The target is a STAS domain-containing protein from Ferrovibrio.

Target sequence: MEPFTVTKTDDATQLGLVASMDLRAAEPLLHSLHEMMAQGGKVVIDASPVERLSTPCVQILLSAAQHMEQHGIPFVVKSPSDAFVSAFDDLGLFSFLMKWPVQT

Starting binder sequence: SNEEVKREIMELLEIVVSLLKDFGVEVDPETIYEEFLEENPIDEDEDGDEIIDKFVDFADDFQAPILKKKLAQ

All structures and changes in binding described here are computed predictions, not measurements.

## Variant 1: Leu12→His and Ile52→Val

The binder's Leu12, in helix 1, rests against target Leu23, while its Ile52, in helix 3, grazes target Arg24. With both replaced, the variant is predicted to bind worse, and the starting design remains the parent sequence. His12 contacts target Leu23 and Arg24, and Val52 stays marginal. A polar ring may suit the target's leucine poorly, though the replacements are not tested separately.

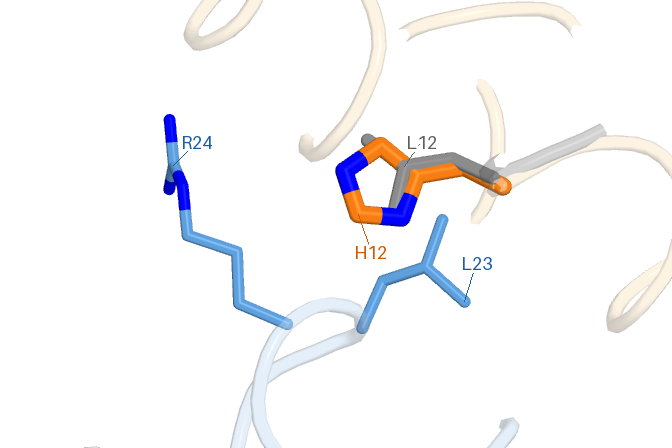
Leu12→His beside target Leu23 and Arg24, with the old side chain gray, the new one orange and target residues blue. Dashes in these pictures mark polar contacts in a single prediction; the description keeps to bonds found in a majority of the models.

## Variant 2: Leu19→Phe and Lys68→Arg

Binder Leu19 lies against target Pro56, Gln59 and Ile60, and binder Lys68 against target Leu91. Together the replacements are predicted to destabilize the complex, so neither is kept. Phe19 additionally reaches target Ala26 and Arg68 hydrogen-bonds to the backbone of target Asp90, but binder Phe55 loses target Leu23. The larger ring may disturb nearby packing.

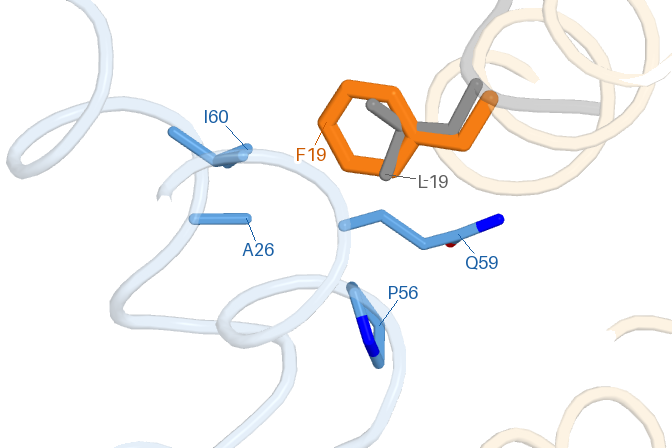
Leu19→Phe among target Ala26, Pro56, Gln59 and Ile60.

## Variant 3: Pro29→Ala

Pro29, in the binder's helix 2, has no lasting contact with the target. Predicted binding is essentially unchanged, and proline stays. Alanine makes no steady contact either, probably because the position lies away from the interface.

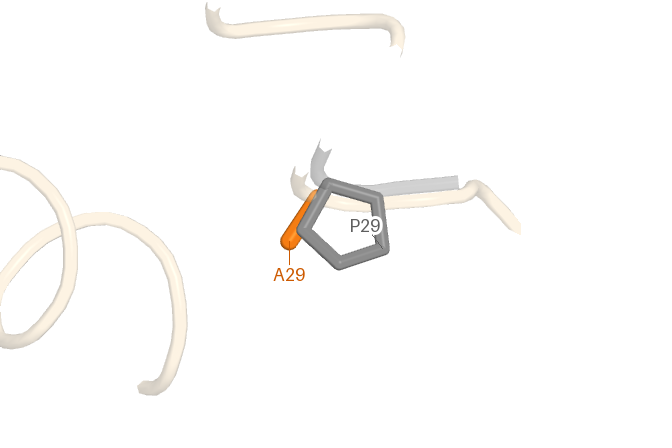
Pro29→Ala, with no target residue near enough to draw.

## Variant 4: Ile15→Thr and Asp53→Leu

Ile15, in binder helix 1, brushes target Leu23, Ala26 and Glu27; Asp53, in helix 3, forms a salt bridge with target Arg24. This variant is predicted to bind better and becomes the parent sequence. Thr15 sits against target Leu23 and hydrogen-bonds to Glu27, while Leu53 only skims Arg24. The new hydroxyl bond may outweigh the lost salt bridge, but either replacement could be responsible.

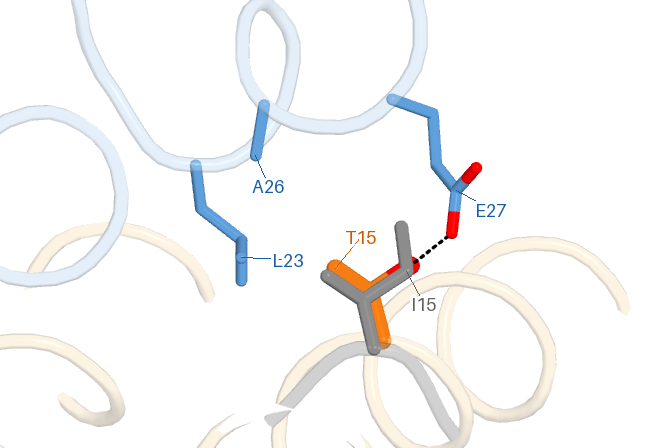
Ile15→Thr beside target Leu23, Ala26 and Glu27.

## Variant 5: Leu12→Gln

In the new parent sequence, Leu12 contacts target Leu23 and Arg24. Glutamine is predicted to destabilize the complex greatly and is dropped. It touches the same residues, so the contacts alone do not explain the loss. As with histidine earlier, a polar group is probably a poor cover for this hydrophobic patch.

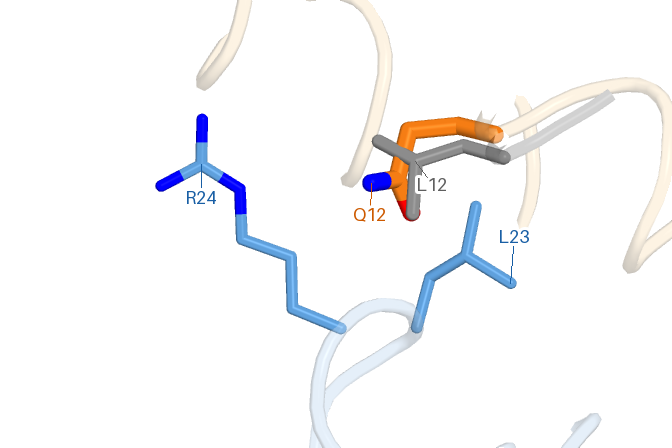
Leu12→Gln next to target Leu23 and Arg24.

## Variant 6: Phe23→Ile

Phe23, in binder helix 1, leans on target Gln59. The replacement is predicted to stabilize the complex and is carried forward. Ile23 touches Gln59 only lightly. Elsewhere, binder Gln63 gains contact with target Pro56, while binder Thr15 loses target Leu23 and binder Lys68 loses a hydrogen bond to the backbone of target Asp90. These mixed shifts offer no clear explanation.

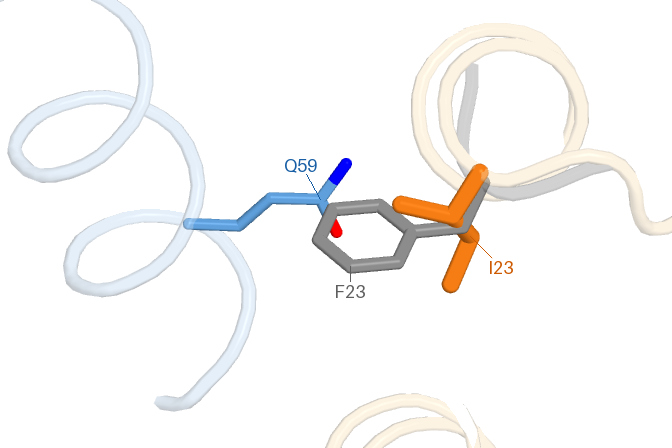
Phe23→Ile beside target Gln59.

## Variant 7: Leu67→Val

Leu67, in binder helix 3, meets target Thr55 and Gln59. The variant is predicted to bind about as well, and leucine is retained. Val67 keeps only Thr55. Binder Asp57 gains a salt bridge with target Arg52 and binder Ala72 reaches target Gly92, but binder Gln63 and Leu71 lose target Pro56 and Leu93, respectively. Gains and losses may cancel.

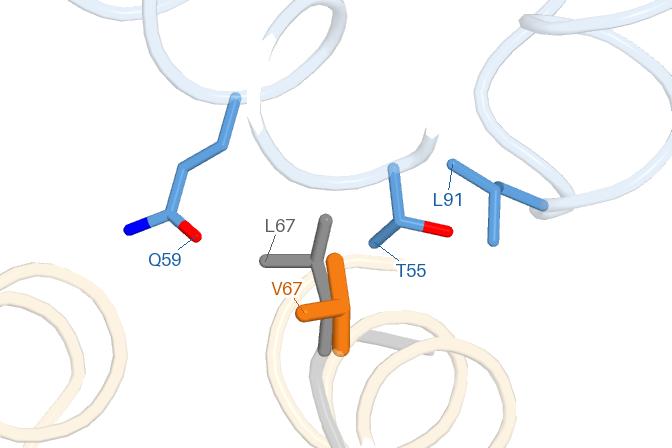
Leu67→Val near target Thr55, Gln59 and Leu91.

## Variant 8: Asp60→Ile

Asp60, in binder helix 3, hydrogen-bonds to both the backbone and the side chain of target Thr55. With isoleucine, the design is predicted to bind far worse, so aspartate stays. The variant cannot be placed reliably on the target. A hydrocarbon side chain cannot accept those hydrogen bonds, which likely anchor the helix.

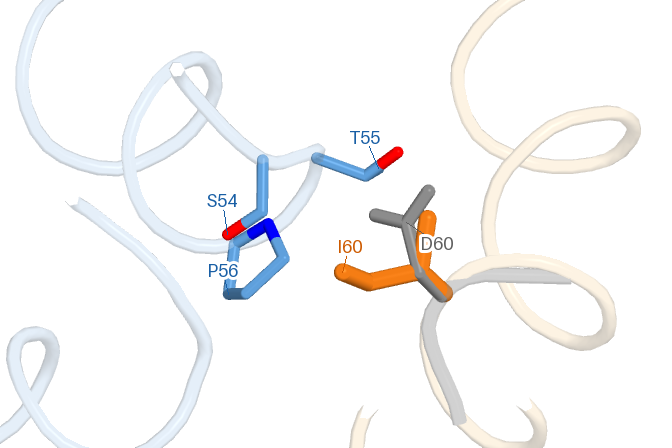
Asp60→Ile laid onto the parent's pose, beside target Ser54, Thr55 and Pro56.

## Variant 9: Leu67→Lys and Leu71→Ile

Binder Leu67 contacts target Thr55 and Gln59, and Leu71, a turn further along, contacts target Leu62 and Leu93. The pair is predicted to destabilize the complex severely and is discarded. No dependable binding arrangement emerges. Burying a charge near the target's leucines is a plausible cause, although the differently branched Ile71 could also contribute.

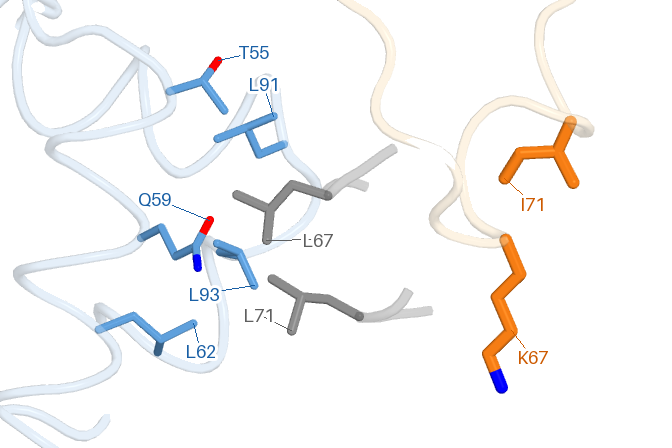
Leu67→Lys and Leu71→Ile laid onto the parent's pose, with target Thr55, Gln59, Leu62, Leu91 and Leu93.

## Variant 10: Ile23→Ala

Binder Ile23 makes only glancing contact with target Gln59. The alanine variant is predicted to bind worse, leaving isoleucine in place. Ala23 still grazes Gln59, and binder Gln63 loses target Pro56, although binder Thr15, Asp57 and Asp60 gain contacts. Since isoleucine outperforms both phenylalanine and alanine, an intermediate size may fit best.

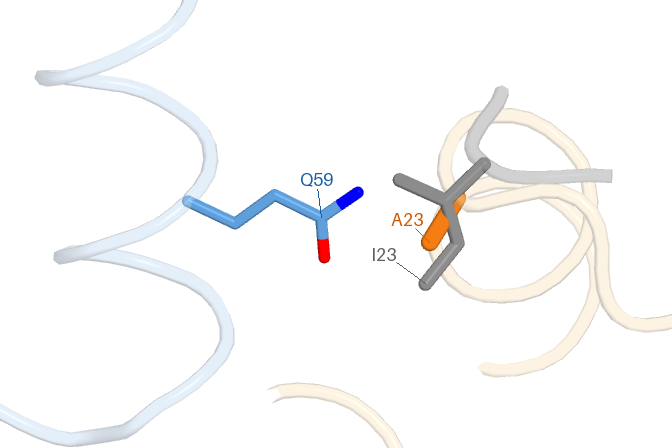
Ile23→Ala beside target Gln59.

## Variant 11: Gln63→His

Gln63, in binder helix 3, lies over target Thr55 and Pro56. Histidine is predicted to stabilize the complex and joins the parent sequence. It keeps those contacts and adds a hydrogen bond to target Gln59. Binder Thr15 regains target Leu23 and binder Ala72 meets target Gly92, while binder Leu71 loses target Leu93. The ring likely helps by combining a flat packing surface with a well-placed nitrogen.

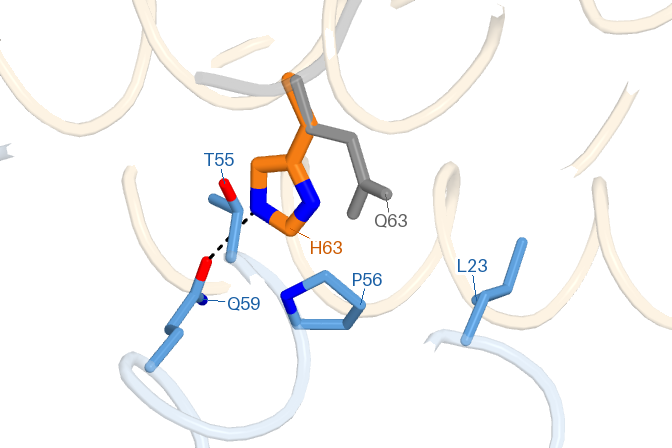
Gln63→His with target Leu23, Thr55, Pro56 and Gln59.

## Variant 12: Leu53→Met

Binder Leu53 just reaches target Arg24. Methionine makes no appreciable difference to predicted binding and is not adopted. It skims target Asp22, Arg24 and Arg52 without settling against them, which suggests a tolerant position at the rim.

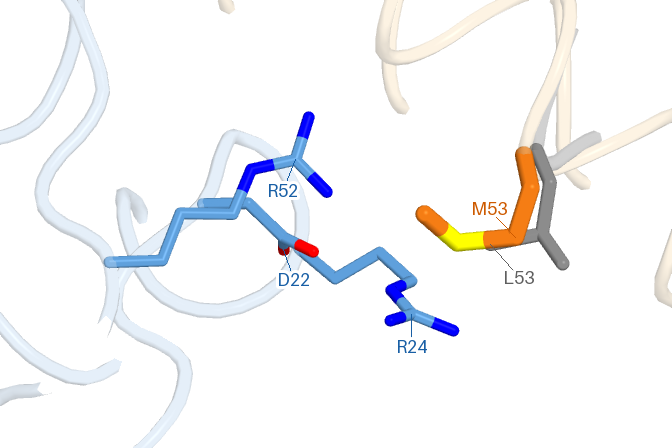
Leu53→Met near target Asp22, Arg24 and Arg52.

## Variant 13: Asp22→Glu and Leu53→Phe

The binder's Asp22, in helix 1, lightly touches target Gln59, as its Leu53 does target Arg24. The complex is predicted to be about equally stable, and the parent sequence stands. Glu22 now also brushes target Ser63, and Phe53 target Arg52. Such faint contacts probably bury too little surface to matter.

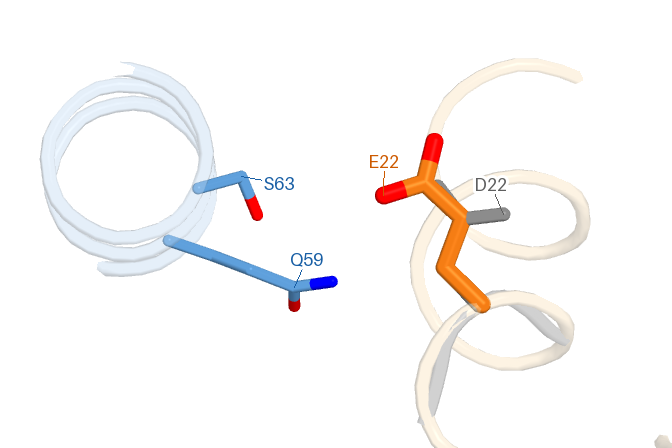
Asp22→Glu beside target Gln59 and Ser63.

## Variant 14: Leu19→Ile

Leu19, in binder helix 1, nestles among target Pro56, Gln59 and Ile60, with a backbone hydrogen bond to Gln59. The variant is predicted to bind worse and is set aside. Ile19 preserves that bond but loses Ile60, and smaller contacts shift elsewhere. Together with the earlier variant containing Phe19, this suggests that the site favors leucine's particular shape.

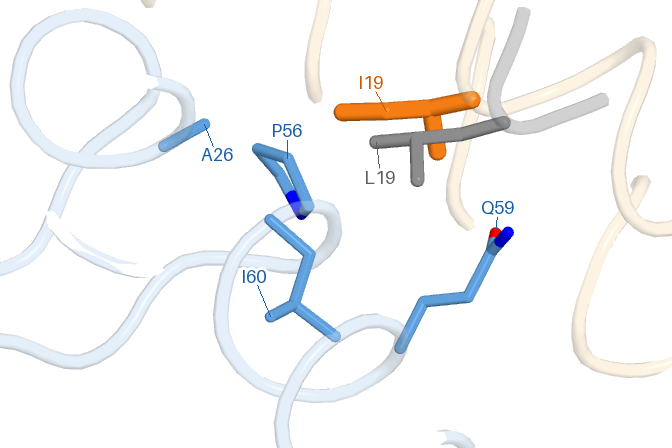
Leu19→Ile among target Ala26, Pro56, Gln59 and Ile60.

## Variant 15: Leu67→Trp

Binder Leu67 now contacts target Thr55, Gln59 and Leu93. Predicted binding holds level with tryptophan, so leucine remains. Trp67 spreads further, onto target Val58, Leu62 and Leu91, and the contacts do not explain why this brings no gain. With valine also tolerated, hydrophobic character may matter more here than size.

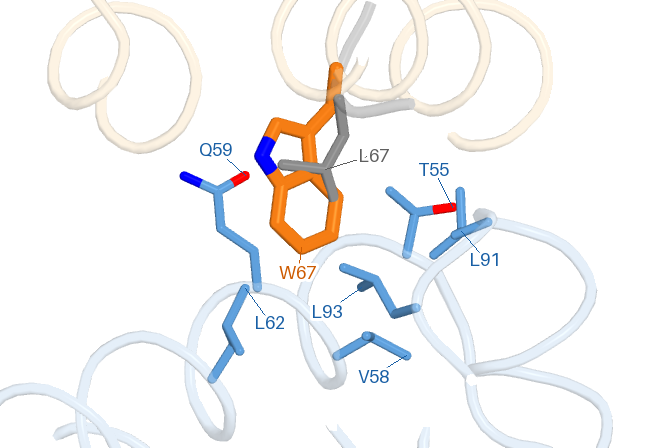
Leu67→Trp with target Thr55, Val58, Gln59, Leu62, Leu91 and Leu93.

## Variant 16: Phe55→Tyr and Asp57→Arg

In binder helix 3, Phe55 rests on target Leu23 and Asp57 forms a salt bridge with target Arg52. The variant is predicted to bind much like the parent sequence, and neither replacement is kept. Tyr55 retains the Leu23 contact, whereas Arg57 finds no lasting partner. The salt bridge seems dispensable, unless tyrosine offsets its loss.

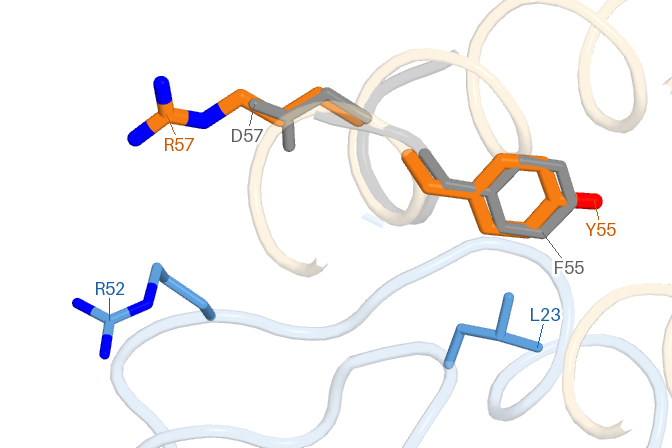
Phe55→Tyr and Asp57→Arg beside target Leu23 and Arg52.

## What the predictions favor

The best design is variant 11, which carries Ile15→Thr, Phe23→Ile, Asp53→Leu and Gln63→His. It is predicted to bind far better than the starting design, with a confidently modelled interface.

Final binder sequence: SNEEVKREIMELLETVVSLLKDIGVEVDPETIYEEFLEENPIDEDEDGDEIILKFVDFADDFHAPILKKKLAQ

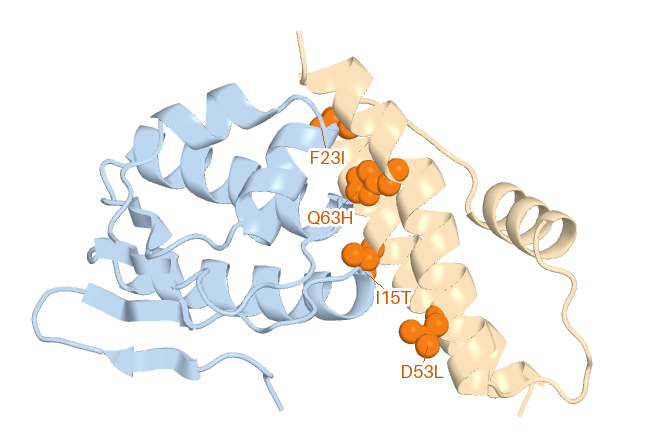
The final complex, with the target pale blue, the binder pale orange and side chains that differ from the start as orange spheres.

The predictions favor hydrophobic cover for target Leu23, supplied by binder Leu12, Val16, Phe55 and Val56, and a leucine at binder position 19 against target Pro56, Gln59 and Ile60. Polar groups are favored where they have partners: binder Asp60 with target Thr55, and binder His63 with target Gln59. Binder position 23 does best with a medium-sized isoleucine, and position 67 accepts hydrophobic side chains from valine to tryptophan. The binder's Thr15 and Leu53 are supported only as a pair, with position 53 also tolerating methionine or phenylalanine.

In the binder, the predictions argue against polar residues at 12, isoleucine or possibly phenylalanine at 19, alanine at 23, a hydrophobic replacement for Asp60, and probably a charge at 67. Extra contacts alone do not ensure better predicted binding.